# Nanobody design against a Cellvibrionales DinB family protein

The target was a DinB family protein from a Cellvibrionales bacterium.

Target sequence: MLQQNNCFLLKRFLTIIESLTDGQYLLDKQPLFNSSVGAHTRHVLDHYQAFIDGLPMGHINYDARARVSDVELNRTVAIEKINSIITCIAQIDNHDQALLVSVDVGMPENEDVVPQRSTVGRELTFLHGHLVHHEALVAFILRAQNVSLDVDNVGLAPSTVKHREAL

Starting nanobody (both chains numbered sequentially): QVQLVETGGGLVQAGGSLRLSCAASGNISGIIAMGWFRQAPGKQRELVAAIVGRDNTEYADSVKGRFTISRDNTKGSVYLQMNSLKPEDTAVYYCAALDSRRSLLLLFYWGRGTQVTVSS

Folding the sequences together gives this model.
Amino acid sequence: MLQQNNCFLLKRFLTIIESLTDGQYLLDKQPLFNSSVGAHTRHVLDHYQAFIDGLPMGHINYDARARVSDVELNRTVAIEKINSIITCIAQIDNHDQALLVSVDVGMPENEDVVPQRSTVGRELTFLHGHLVHHEALVAFILRAQNVSLDVDNVGLAPSTVKHREAL
Amino acid sequence: QVQLVETGGGLVQAGGSLRLSCAASGNISGIIAMGWFRQAPGKQRELVAAIVGRDNTEYADSVKGRFTISRDNTKGSVYLQMNSLKPEDTAVYYCAALDSRRSLLLLFYWGRGTQVTVSS
Repeated sequence: MLQQNNCFLLKRFLTIIESLTDGQYLLDKQPLFNSSVGAHTRHVLDHYQAFIDGLPMGHINYDARARVSDVELNRTVAIEKINSIITCIAQIDNHDQALLVSVDVGMPENEDVVPQRSTVGRELTFLHGHLVHHEALVAFILRAQNVSLDVDNVGLAPSTVKHREAL
Repeated sequence: QVQLVETGGGLVQAGGSLRLSCAASGNISGIIAMGWFRQAPGKQRELVAAIVGRDNTEYADSVKGRFTISRDNTKGSVYLQMNSLKPEDTAVYYCAALDSRRSLLLLFYWGRGTQVTVSS
């Protein structure tokens, strides 16, 4: 189920973030992406939070930027937020529920954003792919810092652990 | 299992160009990102360029405007076009791939590397 797939991937991401020092989380000496692990974490969690906040009204705005959050600069806050999001996502059960989604597509600043029709299931699919994308960037950032990624304990079978040691 | 094989390295004069190729083979359907790292003698390995998905590219500041990463998703290949080469680009260049489509695994694969030497 889509909510379970999102929760599994969020738990995998949580394991990565929990394994870091605060210095590794904050490090912004990566000219490649010009951003920290914390910045990618904030970006992911802002999208999940926007989805969760919009569900009761049936309208999601992924470009809402009024929210103040310490996620980028505080790894402990990020961990708490990931756990909160997992709890909320796990309770979703109506994937066919209709939604309106607002996305800034480069419209002139004086024009209204036209909402697009979607469903809960479509947005969970988007969020899953979005998290996969930023997890990949985080993985590259961490390997550039010579940080080993170890997610062996996130629902993995013993035979899978042998495979991962080739990394 | 994924195997990565780099080609295209060699010796080139400063200001010259090289094109690196990396062929991925095996079970490549789960590869979501590929990239190039390099390691000069006595230095830490550094990320040079990455491509996530089809066309989302990122570059180290030291190579922006000179290097271009591209990917052929149908063949599981990634390329690095290196122009205006400098002696400081001398390094072993490694292809890397990330397999994350299987939600149970996050696997990072490396090639053997190919030497690039830029003479002044």

Every structure and binding effect below came from a prediction model, and none was measured.

## CDR3 around target R12

Trial 1 made the binder change L105->P in CDR3, where the leucine's backbone had hydrogen-bonded to target R12. Predicted affinity was essentially unchanged, so the starting design remained the template. Proline lost that bond and only grazed target L149 and D152, suggesting that the bond was dispensable.

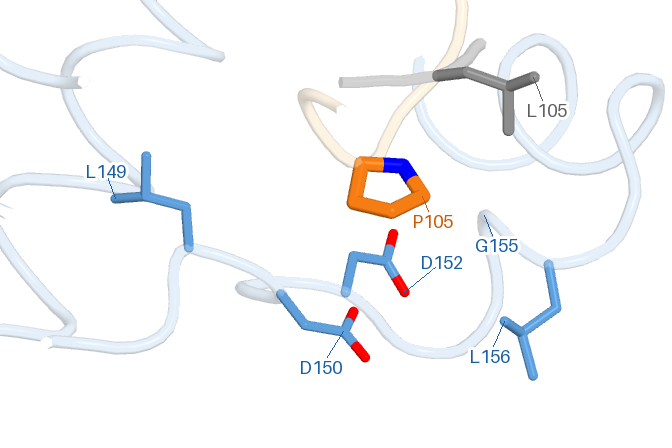
L105->P near target L149, D150 and D152, with the old side chain gray, the new one orange and target residues blue. Here and below, any dashes link polar atoms that lie close in one sampled model; the description keeps to bonds found in a majority of the models.

Trial 2 combined V52->R + S103->Y + L107->Q. V52 had packed against target H133, A136 and L137, S103 had a backbone hydrogen bond to target R12, and L107 had no stable contact. The design ranked lower. The pose shifted, with tyrosine keeping the backbone bond and reaching target F8, while glutamine stayed unengaged. Arginine hydrogen-bonded to H133 but left A136 and L137, and that loss of nonpolar packing may have been the cost.

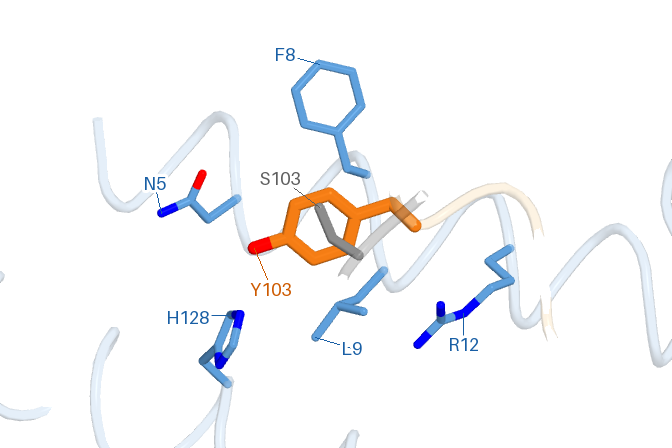
S103->Y with target F8, L9 and R12.

Trial 3 tested S100->G, removing a serine that hydrogen-bonded to target R12. Predicted affinity rose, and this design became the template. Glycine bonded to R12 through its backbone. Its flexibility and lack of a side chain probably let the loop settle more comfortably against the arginine.

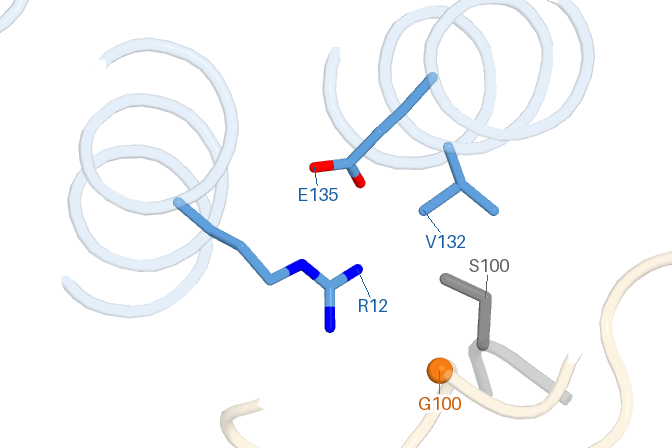
S100->G with target R12, V132 and E135.

## CDR2 and the flanks of CDR3

In trial 4, E58->N + R101->L + L107->I replaced a glutamate lying against target F33 and two residues without lasting contacts. The result was expected to be a stronger binder, and all three changes joined S100->G in the template. Asparagine still packed on F33, and the other two positions remained unengaged. Elsewhere, binder L106 left target E135 and binder R45 approached the like-charged target R143. Removing a charge beside an aromatic ring may have helped, but the contacts did not explain the gain or single out a change.

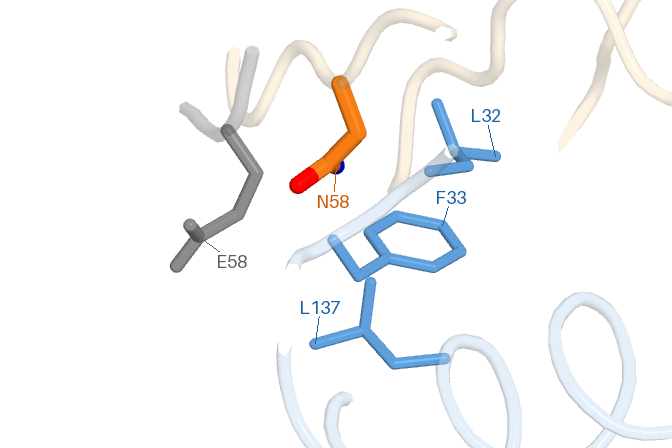
E58->N with target L32, F33 and L137.

Trial 5 introduced S103->K at the serine whose backbone bonded to target R12. It ranked level with the template and was not kept. Lysine made the same bond, which does not directly involve the side chain.

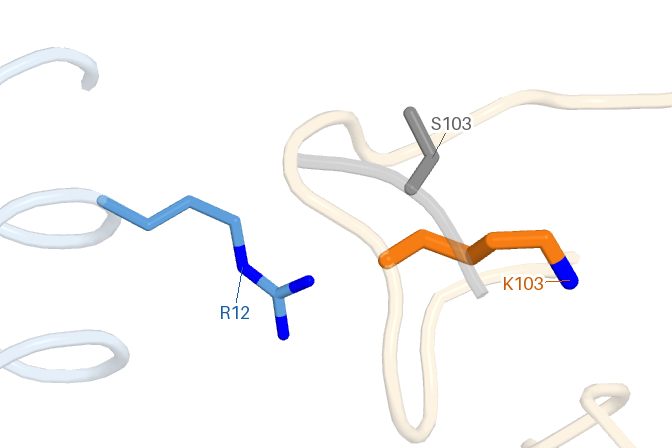
S103->K beside target R12.

Trial 6 made Y109->H, at a tyrosine with no consistent target contact. Predicted affinity held steady, and the template stayed. Histidine made no stable contact either, so one ring apparently served as well as the other.

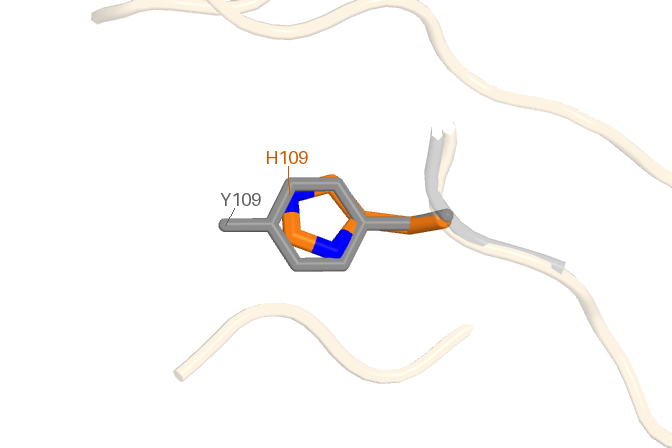
Y109->H, with no target residue near enough to draw.

Trial 7 brought together N58->G + L98->I + G100->N. N58 had rested on target F33, L98 on target A136, A139 and F140, and G100 had its backbone bond to target R12. These changes were expected to hurt. In a shifted pose, glycine barely reached F33, isoleucine lost A139, and binder W110 left target R143. N100 bonded to R12 and packed on target V132, but this apparently did not offset the thinner packing elsewhere.

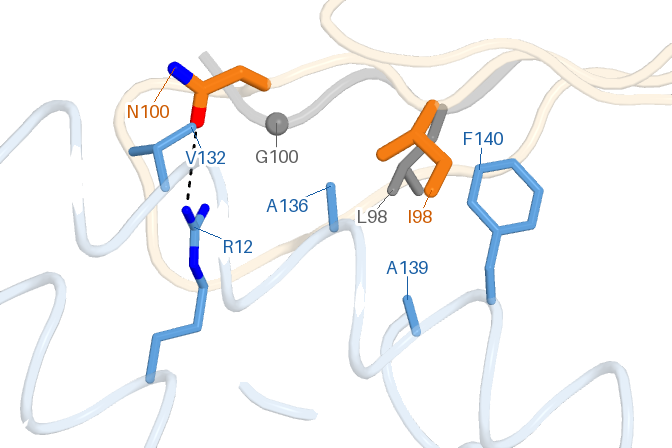
L98->I + G100->N with target R12, V132, A136, A139 and F140.

## CDR1 and CDR3 near target F140 and D150

Trial 8 tried G35->Q + L105->R + Y109->N. G35 had lightly touched target F140, L105 had brushed target R12 and D150, and Y109 had no steady partner. The design ranked far lower. The model could not place the binder confidently, leaving no contacts to interpret. One possibility was that glutamine did not fit the space beside F140.

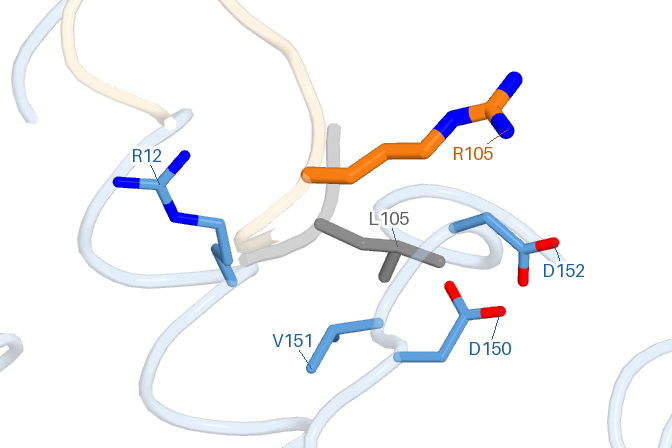
L105->R near target R12, D150 and D152.

Trial 9, N58->E + G100->S + L105->R, restored two starting residues and replaced L105 again. In the template, these positions packed on target F33, bonded to target R12, and brushed target R12 and D150, respectively. Predicted affinity fell. Arginine formed a salt bridge with target D152 and glutamate added packing on target L137, but the pose moved, serine scarcely touched R12, and binder N56 lost its hydrogen bond to target H133. Given trial 3, the return to serine probably contributed.

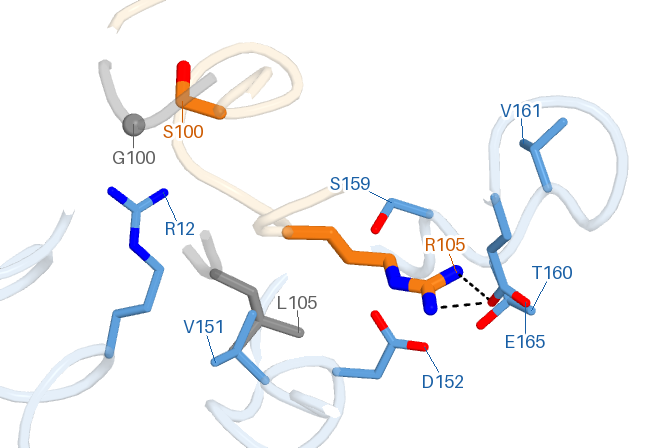
L105->R + G100->S with target R12, V151 and D152.

Trial 10 applied Y59->E + G100->D + L104->F. Y59 had skimmed target P31, L32 and F33, G100 had bonded to target R12, and L104 had packed on target F8. The variant was expected to be a weaker binder. Glutamate made no stable contact, and phenylalanine only grazed F8 and R12. Aspartate kept the backbone bond but gained no salt bridge, so its charge seemingly offered nothing in return for the lost packing.

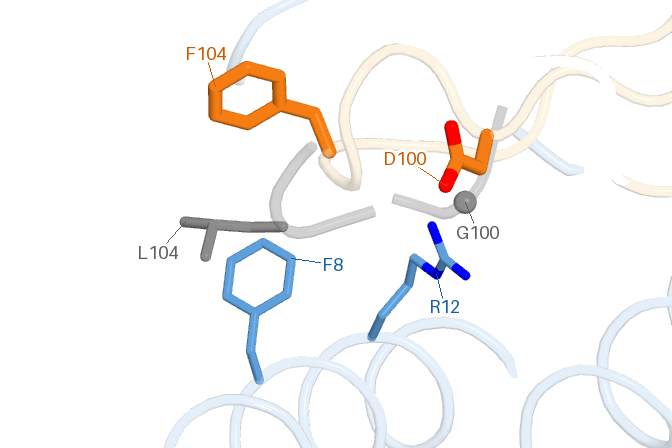
L104->F + G100->D with target F8 and R12.

Trial 11 changed only F108->I, where the ring had packed against target A139, F140 and R143. Predicted affinity fell sharply. Isoleucine retained F140 and R143 but no longer reached A139. A shorter, branched side chain probably could not cover this patch as the flat phenyl ring had.

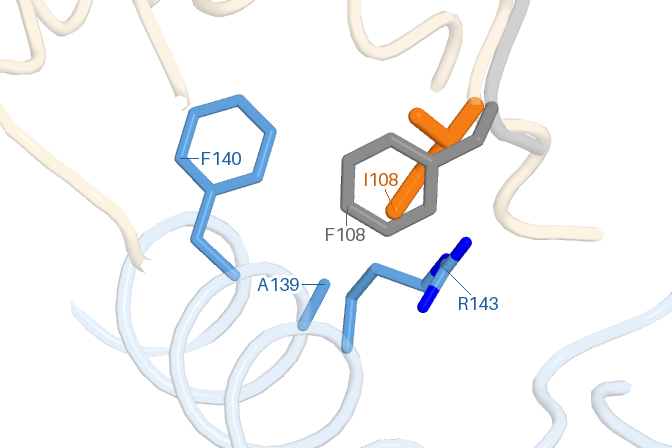
F108->I with target A139, F140 and R143.

Trial 12 combined G35->M + Y59->M + F108->W. G35 had been just in reach of target F140, Y59 had skimmed target P31 to F33, and F108 had covered target A139, F140 and R143. This design ranked much lower, and no reliable pose emerged. As in trial 8, position 35 had gained a long side chain, pointing to crowding near F140, though the bulkier tryptophan could also have been responsible.

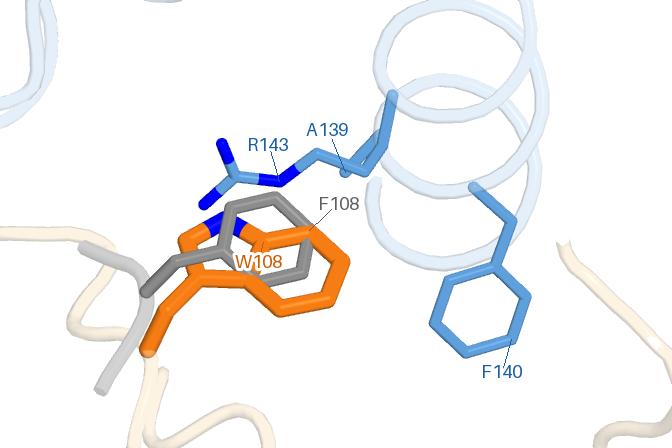
F108->W with target A139, F140 and R143.

## The surface around target R12, H133 and E135

Trial 13 made L106->R, replacing a leucine packed against target R12 and I16. It was expected to hurt considerably. Arginine formed a salt bridge with target E135 but lost I16 and sat close to the positive R12. The pose shifted, and binder I32 left target V132. Charge repulsion and lost hydrophobic contact likely outweighed the new ion pair.

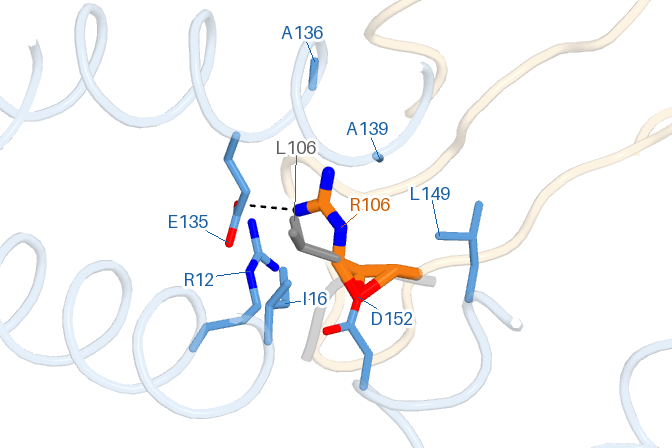
L106->R with target R12, I16 and E135.

Trial 14 tested M34->L + G100->Q + I107->V. M34 had marginal contact with target F140, G100 had its backbone bond to target R12, and I107 had no regular partner. Predicted affinity was far lower. Leucine and valine remained as peripheral as their predecessors, while glutamine hydrogen-bonded to R12. The binder moved, and its S103 lost the backbone bond to R12. A side chain at 100 may have displaced the loop, although the other changes could have altered the binder's internal packing.

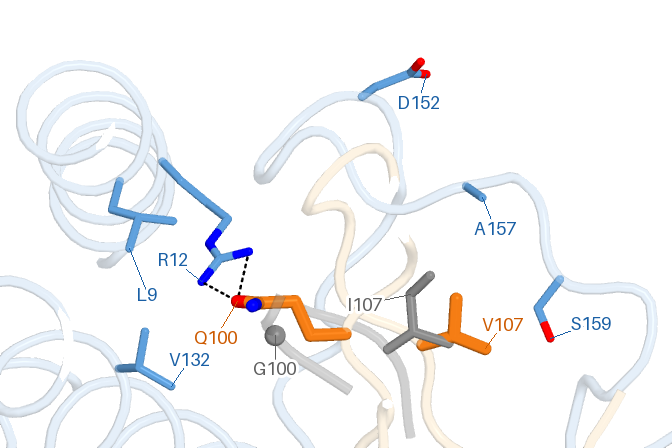
G100->Q + I107->V with target R12, V132 and D152.

In trial 15, the changes were N56->G + L105->K + L106->R. N56 had packed on and hydrogen-bonded to target H133, L105 had brushed target R12 and D150, and L106 had lain against target R12 and I16. The design was expected to be a much weaker binder. Glycine lost H133, lysine packed on D150, and arginine again paired with target E135 while crowding R12. Since L106->R alone had caused a large predicted drop, it plausibly accounted for much of this one.

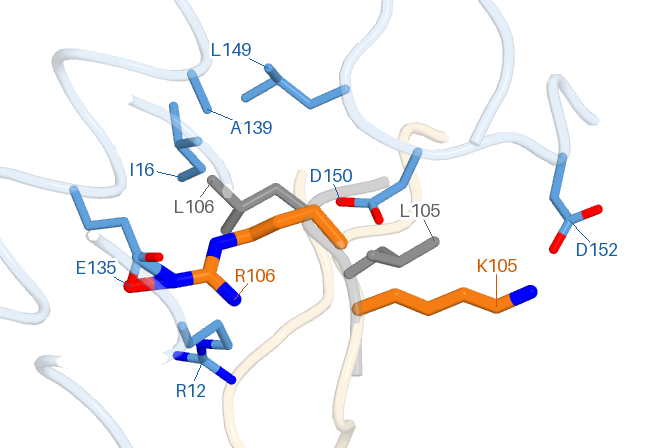
L106->R + L105->K with target R12, I16, E135 and D150.

Trial 16 isolated G100->H at the glycine whose backbone bonded to target R12. It ranked lower. Histidine hydrogen-bonded to R12 and packed on both R12 and target V132, but the pose shifted. As with the other residues tried here, the likely problem was that the loop fitted best without a side chain.

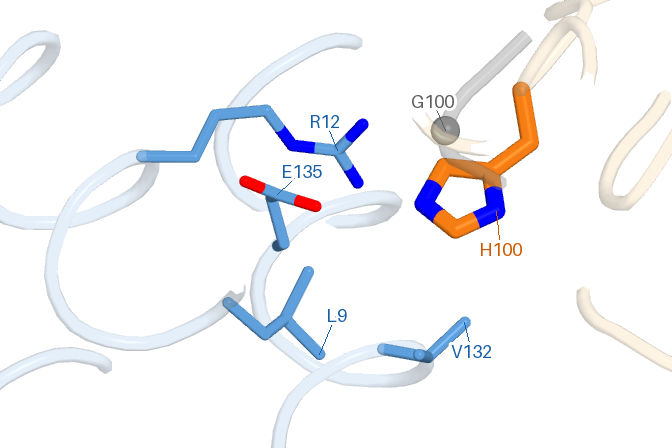
G100->H with target R12, V132 and E135.

Trial 17 introduced A33->V + N58->Y + L105->F. Binder A33 had packed on target F140, N58 on target F33, and L105 had just reached target R12 and D150. Predicted affinity fell steeply. Valine added target A136, tyrosine added target L137 and a hydrogen bond to target H133, and phenylalanine packed on target D152 and L156. However, the pose changed, with binder V52 losing A136 and binder N56 losing its bond to H133. The larger residues may have pushed existing contacts aside.

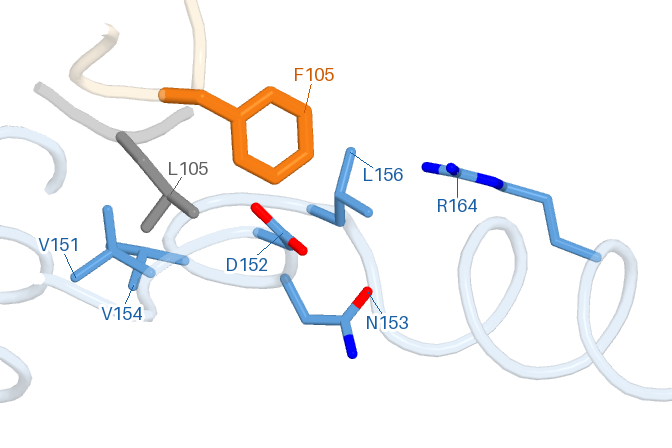
L105->F with target D152 and L156.

Trial 18 made Y109->A, at the tyrosine that lacked a steady target contact. The change was expected to hurt. Alanine made no stable contact either, but the pose shifted, with binder L47 leaving target A144 and binder N58 reaching target L137. Because histidine had been tolerated, a ring here may support the shape of CDR3.

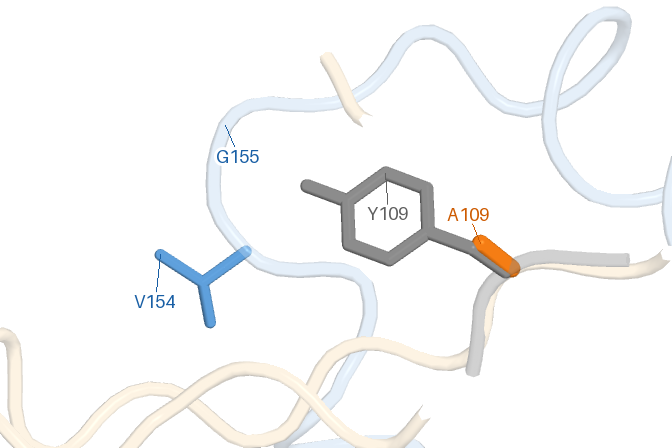
Y109->A near target V154 and G155.

## The interface as a whole

The best design was the template from trial 4, carrying E58->N + S100->G + R101->L + L107->I. It ranked far higher than the starting nanobody, with a moderately confident predicted interface.

Final sequence: QVQLVETGGGLVQAGGSLRLSCAASGNISGIIAMGWFRQAPGKQRELVAAIVGRDNTNYADSVKGRFTISRDNTKGSVYLQMNSLKPEDTAVYYCAALDGLRSLLLIFYWGRGTQVTVSS

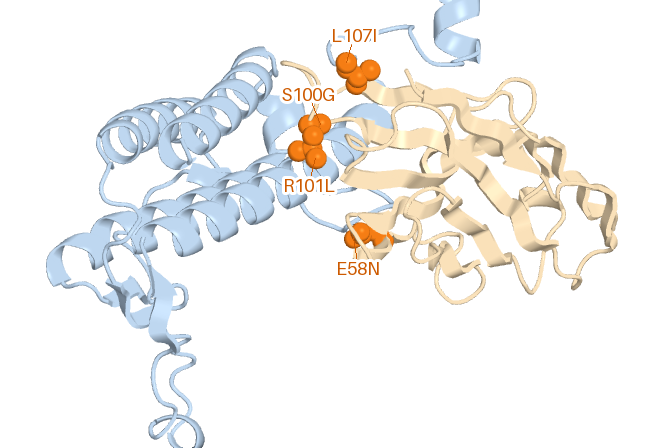
The final complex, with the target pale blue, the binder pale orange and the side chains that differ from the start as orange spheres.

The predictions favored close hydrophobic cover of target A136, A139 and F140, supplied by binder A33, F37, L47, V52, L98 and F108. Phenylalanine at 108 had the clearest support. Around target R12, they favored backbone hydrogen bonds from binder positions 100 and 103, glycine at 100, and leucine at 106 against target I16, with binder L104 resting on target F8. In CDR2, the best design had asparagines at 56 and 58, meeting target H133 and F33. Binder position 103 tolerated lysine, 105 tolerated proline in the starting design, and 109 accepted histidine but not alanine.

The predictions argued against any of the side chains tried at 100, arginine at 106 and, less certainly, long side chains at 35. Designs that gained a salt bridge or extra packing while disturbing the existing fit ranked lower.